The target is a BrnT family toxin from Alphaproteobacteria.

Target sequence: MTFEWDGEKARANWAKHGVSFDLAEKFEFATALEYEDRDAIGEVRFVAVGLIGDRVYTMAYTERGEAVRVISLRYATRQEIRRYVENL

Starting antibody Fv, with VH and VL each numbered sequentially: VH: QVQLVQSGAEVKKPGASVKVSCKASGYTFLYYTINWVRQATGQGLEWMGWMAPVTGNTGYAQKFQGRVTMTRNTSISTAYMELSSLRSEDTAVYYCARSALLGYEGDDGAFDVWGQGTTVTVSS VL: QSVLTQPPSVSAAPGQKVTISCSGSSSIIGRNNVYWYQQLPGTAPKLLIYSNSKRPSGIPDRFSGSKSGTSATLGITGLQTGDEADYYCGTRGYNGNSISVFGGGTKLTVL

Here is the predicted structure of the unmutated complex.
């Protein structure tokens, strides 16, 4: 699994959320709660709530072949953490 | 009443392994990580690693990489720490401690509840 | 040989004030929250201060914490003989994986 992103989106994500896209490589997809999120104008295709280390994150991404294209990465909300725990 | 209750004292020979249990009660086990910390007689606290009960994921201190295994059984709210290839230097009191929720309460992961400790003696 | 340095011991009389320092680098103390733990003789550590200066429920306000630059300080006023204990500072850093570090500990004697 490989990760890619737009440099401007990575900088915007850091400014907004304080999270580096470099952490995406440590995201635990195998135990993540995943769903498709669609916006007719927006670019978000998939959302995953899962662990990086011992903290829960929410990643928005698209799939390009076998690559994951990261759109956003942030700490999960309280509700997302609850749903994540309850669905495992 | 939030508490962590650990298994009893152990005496081991060098080269053996030890497995310490830590039973949680009074809170939702899956929302907190379990950390393991040891303390040799007259010495300070030494962090060994964390285990996230929600998935069983772990992060070990480099010193213990390859010798420690941290696990859990969520159905009985119990965490375990197994340390292998024991040496006399591993003689210590071993504590489990929970850290604050993984972002759930927006807190920084202080160790707010500790088990009573388990004395492990390694002697030849 | 902790990355967090504490004095090995401090002492003061009942009723007095004492401070316990915890020194590190700006990357450790400057970037991370500092915690303080009290360990009474023969017992497990107990959380005394979290998030640099906050007290858990049940901890009296004569215990205080602060942080500045590369140093953190635990303050104890109105000293009591029951305050005789070992005191540890700690930090929890994160670089995709959480790592916790403790200071070497400070023995407080109330004379």
């Amino acid at each position: 699994m490989t990760f890619e992103w737009d440099g401007e989106k990575a900088r915007a994500n850091w400014a907004k959320h304080g999270v580096s896209f470099d952490l995406a490589e440590k995201f635990e997809f195998a135990t993540a709660l995943e769903y498709e999120d669609r916006d007719a104008i927006g670019e978000v295709r998939f959302v995953a709530v899962g662990l990086i280390g011992d903290r829960v994150y929410t990643m928005a991404y698209t799939e390009r072949g076998e690559a994951v294209r990261v759109i956003s990465l942030r700490y999960a909300t309280r509700q997302e953490i609850r749903r994540y725990v309850e669905n495992l | 009443q939030v508490q962590l209750v650990q298994s009893g004292a152990e005496v081991k020979k060098p080269g053996a392994s030890v497995k310490v249990s830590c039973k949680a009660s009074g809170y939702t086990f899956l929302y907190y990580t379990i950390n393991w910390v040891r303390q040799a007689t007259g010495q300070g606290l030494e962090w060994m690693g964390w285990m996230a009960p929600v998935t069983g994921n772990t992060g070990y201190a480099q010193k213990f990489q390859g010798r420690v295994t941290m696990t859990r059984n969520t159905s009985i709210s119990t965490a375990y720490m197994e340390l292998s290839s024991l040496r006399s230097e591993d003689t210590a009191v071993y504590y489990c401690a929970r850290s604050a929720l993984l972002g759930y309460e927006g807190d920084d992961g202080a160790f707010d509840v500790w088990g009573q400790g388990t004395t492990v003696t390694v002697s030849s | 040989q902790s990355v967090l340095t504490q004095p090995p011991s401090v002492s003061a009389a009942p009723g007095q004030k004492v401070t316990i320092s915890c020194s590190g680098s700006s990357s450790i103390i400057g970037r991370n929250n500092v915690y303080w733990y009290q360990q009474l003789p023969g017992t497990a550590p107990k959380l005394l201060i979290y998030s640099n200066s906050k007290r858990p429920s049940g901890i009296p306000d004569r215990f205080s914490g602060s942080k500045s630059g590369t140093s953190a300080t635990l303050g104890i006023t109105g000293l009591q003989t029951g305050d005789e204990a070992d005191y540890y500072c700690g930090t929890r850093g994160y670089n995709g994986n959480s790592i916790s570090v403790f200071g070497g500990g400070t023995k407080l004697t109330v004379l």

All structures and binding effects described here are computed estimates, and only experiments could confirm them.

In the starting design, the first parent, VL Ser98 in CDR-L3 rests against target Asp54 and hydrogen-bonds to it. What happens when VL S98Y puts a tyrosine there?

Result: The design ranks lower, and the parent is kept. Tyr98 lies against target Ile52 and Gly53 and hydrogen-bonds to target Tyr57, but the pose shifts, and VH Leu102 and VL Tyr94 lose their packing with target Arg55. Accommodating the tyrosine seems to cost more than its new contacts return.

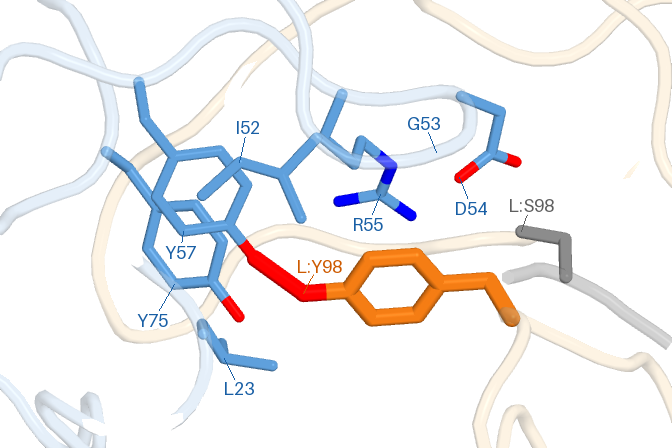
VL S98Y near target Ile52, Gly53, Asp54 and Tyr57, with the old side chain gray, the new one orange and target residues blue. Only one of the repeated predictions is pictured each time, with dashes for its possible hydrogen bonds; a bond that most other predictions lack is treated as absent in the text.

VL Gly96, in the same loop, only grazes target Leu23, Lys26, Ile52 and Gly53. What does a small polar side chain, VL G96S, do here?

Result: The ranking is essentially unchanged, so glycine stays. Ser96 finds no lasting contact with the target, which probably leaves its hydroxyl little to contribute.

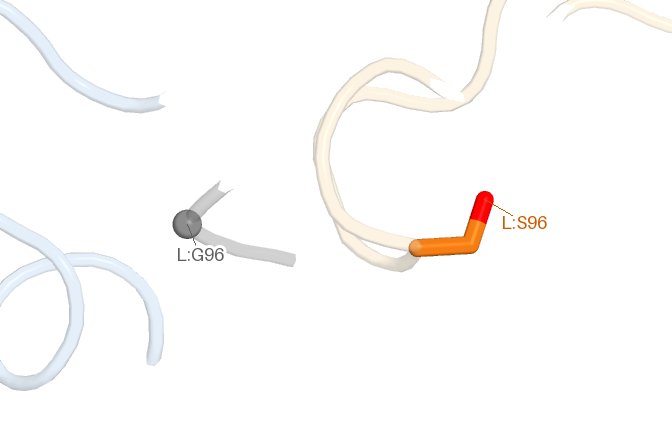
VL G96S, with the old binder laid onto the new pose and no target residue close enough to draw.

How does VL S98F fare, replacing the serine that hydrogen-bonds to target Asp54 with an aromatic ring that has no hydroxyl?

Result: It ranks level with the parent and is not carried forward. Phe98 gives up the hydrogen bond but packs against target Leu23 and Ile52, plausibly an even trade. Losing that bond is therefore unlikely to explain the tyrosine result alone; the tyrosine's hydroxyl and the shifted pose are better suspects.

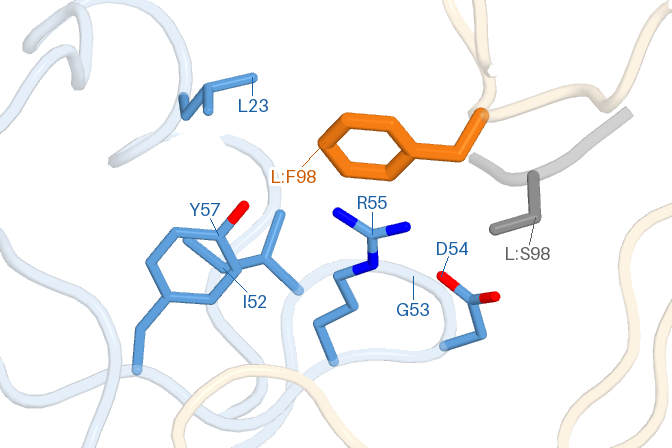
VL S98F with target Leu23, Ile52 and Asp54.

In CDR-H3, VH Gly103 makes only glancing contact with target Ile81. What comes of adding a long, flexible side chain with VH G103M?

Result: The mutation is computed to be neutral and is set aside. Met103 reaches target Tyr75, but the added packing may only offset the loss of glycine's backbone freedom.

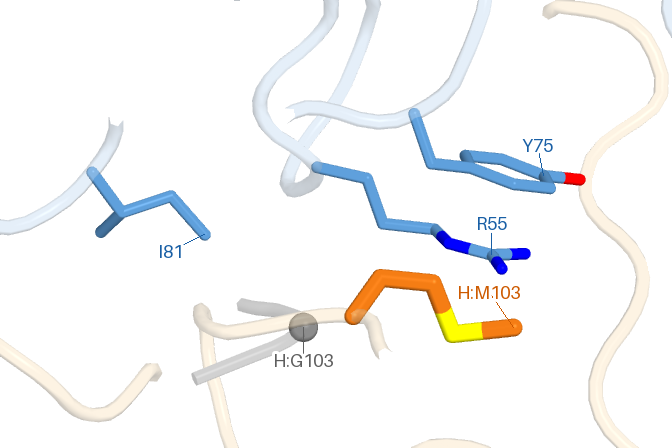
VH G103M with target Arg55, Tyr75 and Ile81.

VH Val54 in CDR-H2 sits against Tyr84 and Val85 on a target helix. How does this patch respond to the polar amide of VH V54N?

Result: The calculation disfavors it, and valine remains. Asn54 merely brushes target Tyr84, Val85 and Leu88, and new contacts elsewhere do not make up the difference. An amide is costly to strip of water and likely suits this nonpolar surface poorly.

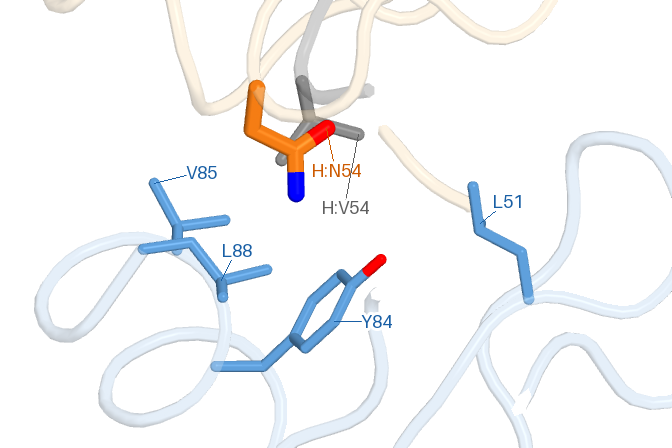
VH V54N with target Tyr84, Val85 and Leu88.

VH Ala100 in CDR-H3 has no persistent contact with the target. What is the effect of restricting its backbone with VH A100P?

Result: This is a predicted gain, and the design becomes the parent. Pro100 makes no stable contact either, but two backbone-to-backbone hydrogen bonds appear, joining VH Leu102 to target Val56 and VH Tyr104 to target Ala76. VH Asn57 also settles against target Leu51. Proline probably helps the loop hold a shape that presents its backbone to the target.

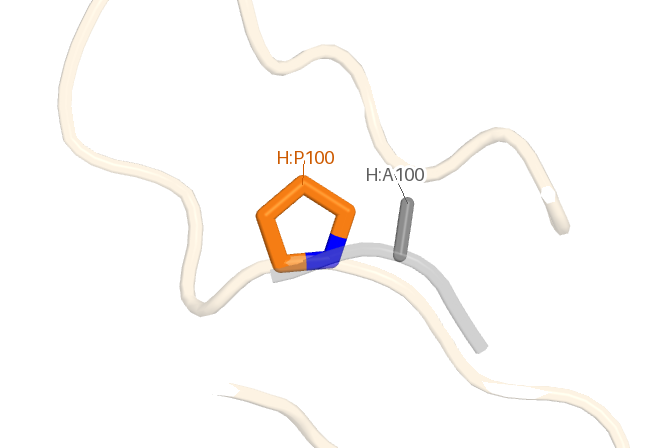
VH A100P, with no target residue near enough to be drawn.

VL Asn97 lies just within reach of target Lys26. What does a negative charge, VL N97D, do beside that lysine?

Result: There is neither a predicted gain nor a loss, and the parent stands. Asp97 still only skims Lys26, and the bond between VH Tyr104 and target Ala76 is lost. No salt bridge forms, which may be why the charge earns nothing.

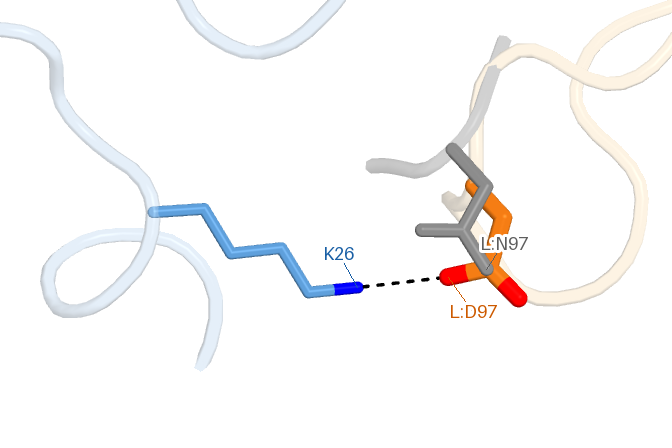
VL N97D with target Lys26.

VH Leu101 nestles against target Val56 and Ile81. How does the larger hydrophobic group of VH L101F compare?

Result: The mutation is computed to be unfavorable and is dropped. Phe101 keeps both contacts and adds target Leu51 and Asp54, but VH Thr55 parts from target Thr31 and VH Asn57 from target Leu51. The rigid ring may crowd the site at the expense of CDR-H2.

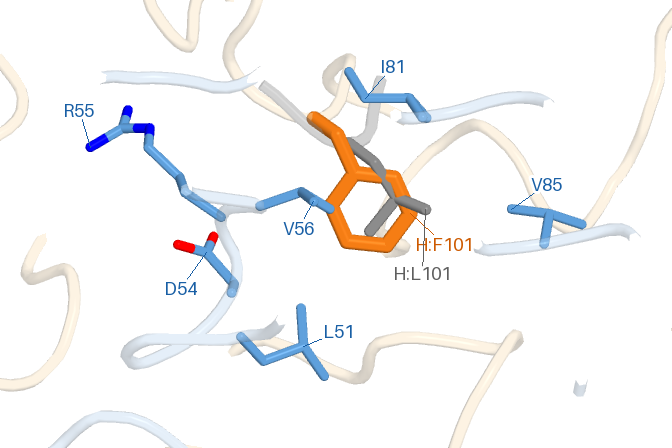
VH L101F with target Leu51, Asp54, Val56 and Ile81.

VL Gly96 still lightly touches target Leu23, Lys26, Ile52 and Gly53. What follows if VL G96P stiffens this part of CDR-L3?

Result: The design ranks about the same, so glycine is retained. Pro96 leans on target Lys26 and VL Asn95 hydrogen-bonds to target Tyr57, while VH Tyr104 leaves target Arg78. These changes may roughly cancel.

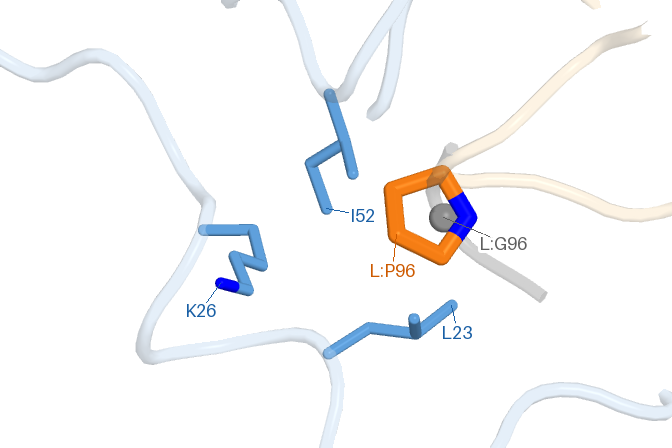
VL G96P with target Leu23, Lys26 and Ile52.

In the current parent, VL Ser98 packs against target Asp54 and hydrogen-bonds to both its side chain and its backbone. What happens when VL S98R offers that aspartate a positive charge?

Result: The predicted loss is large, and serine stays. The complex has no reliable modelled pose, so contacts cannot explain the outcome. One possibility is that a long cation fits badly where VL Arg92 already pairs with target Asp54 and target Arg55 is next door.

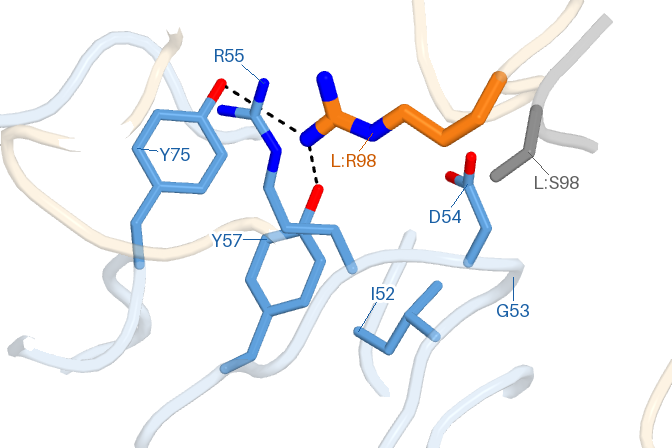
VL S98R with target Asp54, Arg55 and Tyr57.

How does VH L101M, which swaps the leucine touching target Val56 and Ile81 for an unbranched side chain of similar size, affect the design?

Result: The calculation has no clear preference, and leucine is kept. Met101 holds on to Val56 but not Ile81, and the bond from VH Tyr104 to target Ala76 disappears. Its flexibility may make methionine easier to accommodate than phenylalanine.

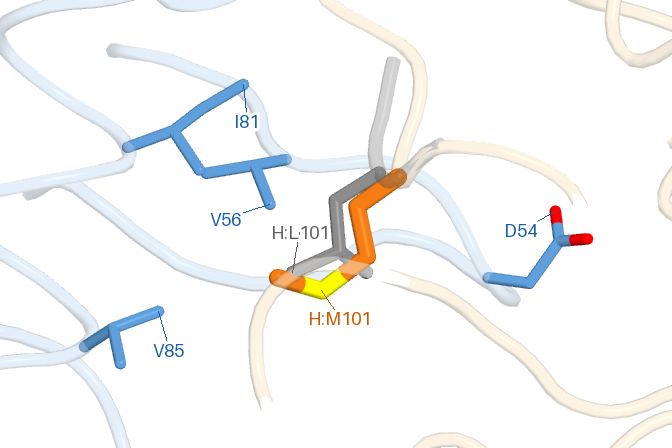
VH L101M with target Val56 and Ile81.

VL Arg31 in CDR-L1 has no consistent partner on the target. What does exchanging its charge for a ring, VL R31Y, bring?

Result: The ranking hardly moves, and the mutation is not adopted. Tyr31 finds no steady partner either. The backbone bonds of VH Leu102 and VH Tyr104 both vanish without an evident penalty, a warning against crediting the Pro100 gain to those bonds alone.

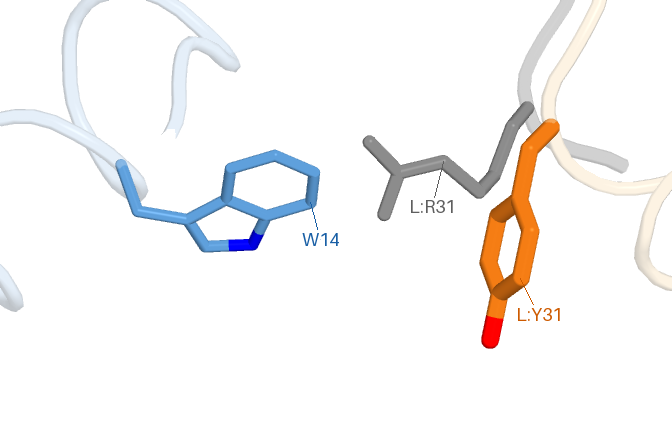
VL R31Y with target Trp14.

VH Ala52 in CDR-H2 makes no sustained contact with the target. How do the two extra carbons of VH A52V play out?

Result: The mutation is favored by the calculation and joins Pro100 in the new parent. Val52 now packs against target Asp54, with no other contacts changing. The compact branched side chain likely fills a small gap without disturbing its neighbors.

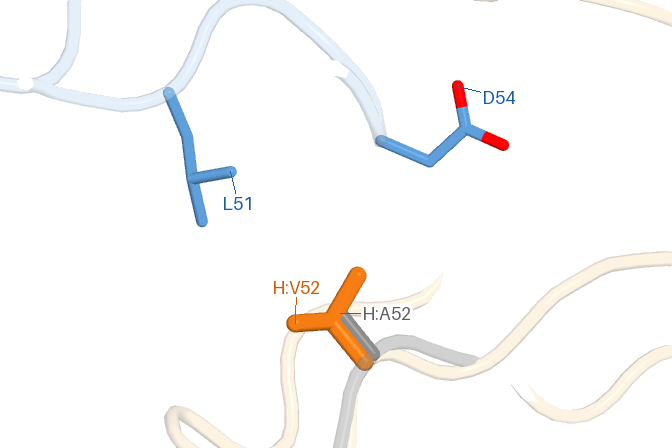
VH A52V with target Leu51 and Asp54.

VH Tyr31 in CDR-H1 lies across Arg82 and Val85 of the target helix. What happens when VH Y31V shortens it?

Result: The design ranks lower than its parent, so tyrosine is retained. Val31 still meets Val85 but no longer reaches Arg82, and VH Asn57 loses target Leu51. The broad ring appears useful because it spans a full turn of the helix.

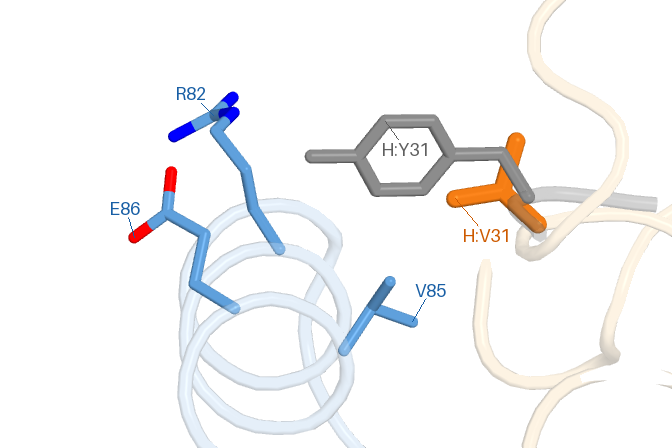
VH Y31V with target Arg82, Val85 and Glu86.

VH Leu102 rests on target Arg55 and shares a backbone hydrogen bond with target Val56. How does a proline, VH L102P, behave here?

Result: It is computed to be about neutral, leaving the parent in place. Pro102 still packs against Arg55 but loses the Val56 bond, consistent with proline's lack of a backbone NH. VH Tyr104 may compensate, gaining a backbone hydrogen bond to target Arg78 and contact with target Ile81.

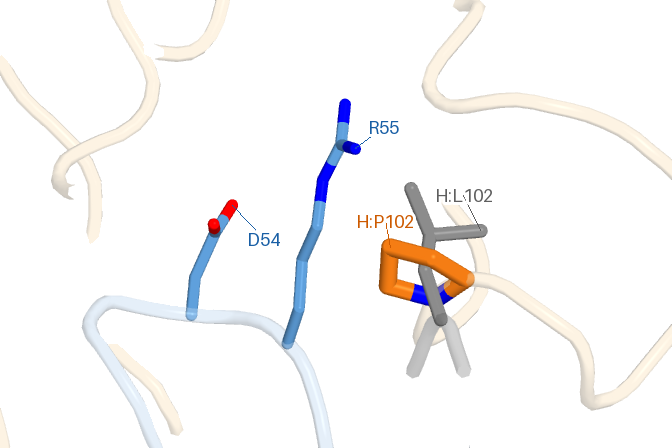
VH L102P with target Asp54 and Arg55.

VH Val52 sits directly against target Asp54. What does a lysine, VH V52K, do next to this acidic residue?

Result: The calculation strongly disfavors it, and valine stays. Lys52 touches target Leu51 and Asp54 and hydrogen-bonds to the aspartate's backbone, but forms no salt bridge. VH Asn57 also loses target Leu51. The contacts alone do not account for so large a drop; burying an unpaired charge in a tight space is a plausible cause.

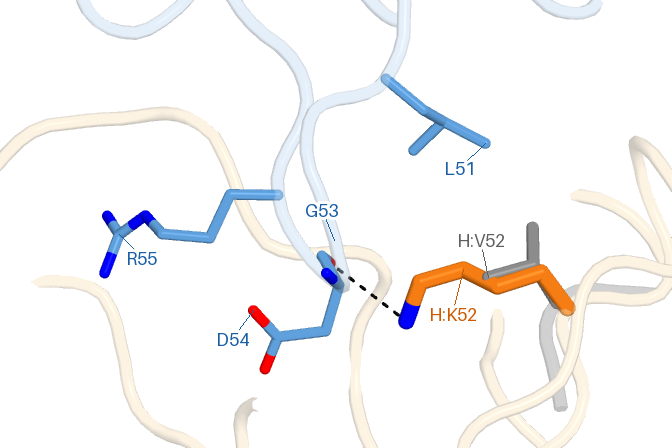
VH V52K with target Leu51, Gly53, Asp54 and Arg55.

What if VH L102G removes the side chain of the leucine that packs against target Arg55 and bonds through its backbone to target Val56?

Result: The design ranks higher, and the mutation is kept. Gly102 only grazes target Arg55 and Ile81, but VH Leu101 takes over the backbone bond with Val56. VH Thr33 gains a hydrogen bond to the backbone of target Asp54, and VH Val52 reaches target Leu51, while VH Thr55 and VH Asn57 each lose a packing contact. Glycine probably lets the loop settle in a way that neither leucine nor proline allows.

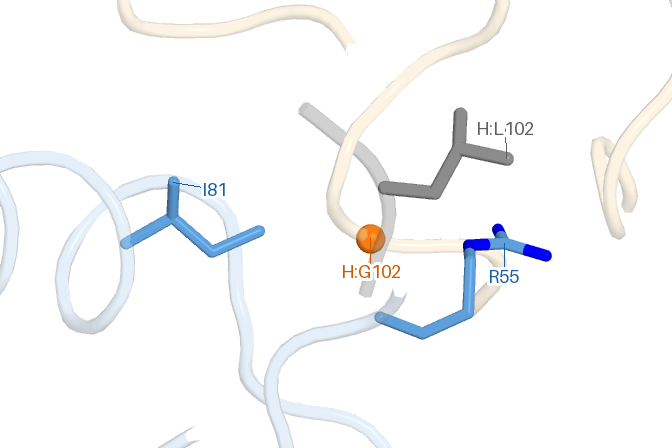
VH L102G with target Arg55 and Ile81.

The best design overall is VH A52V+A100P+L102G, with VL unchanged. It ranks far higher than the starting design, and its interface is predicted with confidence.

Final sequence: VH: QVQLVQSGAEVKKPGASVKVSCKASGYTFLYYTINWVRQATGQGLEWMGWMVPVTGNTGYAQKFQGRVTMTRNTSISTAYMELSSLRSEDTAVYYCARSPLGGYEGDDGAFDVWGQGTTVTVSS VL: QSVLTQPPSVSAAPGQKVTISCSGSSSIIGRNNVYWYQQLPGTAPKLLIYSNSKRPSGIPDRFSGSKSGTSATLGITGLQTGDEADYYCGTRGYNGNSISVFGGGTKLTVL

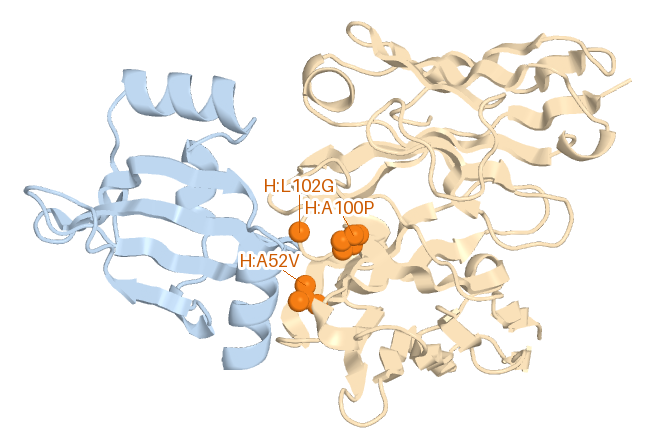
The whole final complex, with the target pale blue, the binder pale orange and the side chains that differ from the start as orange spheres.

The predictions favor a binder that closely surrounds target Asp54, Arg55 and Val56. Asp54 takes a salt bridge from VL Arg92, a hydrogen bond to its backbone from VH Thr33, and packing from VH Trp50 and a compact nonpolar residue, valine, at VH 52. Arg55 is held by backbone hydrogen bonds from VH Pro100, Leu101, Asp107 and Asp108, so the shape of CDR-H3 seems to matter more than its bulk. The preferred combination is proline at VH 100, glycine at VH 102 and, between them, a leucine-sized side chain against target Val56 and Ile81.

Along the target helix, the calculations prefer to keep tyrosine at VH 31, spanning target Arg82 and Val85, and a nonpolar valine at VH 54, against target Val85 and Leu88. They disfavor extra positive charge at VH 52 or VL 98 most strongly, despite the nearby aspartate. They also argue against asparagine at VH 54, valine at VH 31, phenylalanine at VH 101 and tyrosine at VL 98. The mutations tried at VL 31, 96 and 97 and at VH 103 make little predicted difference.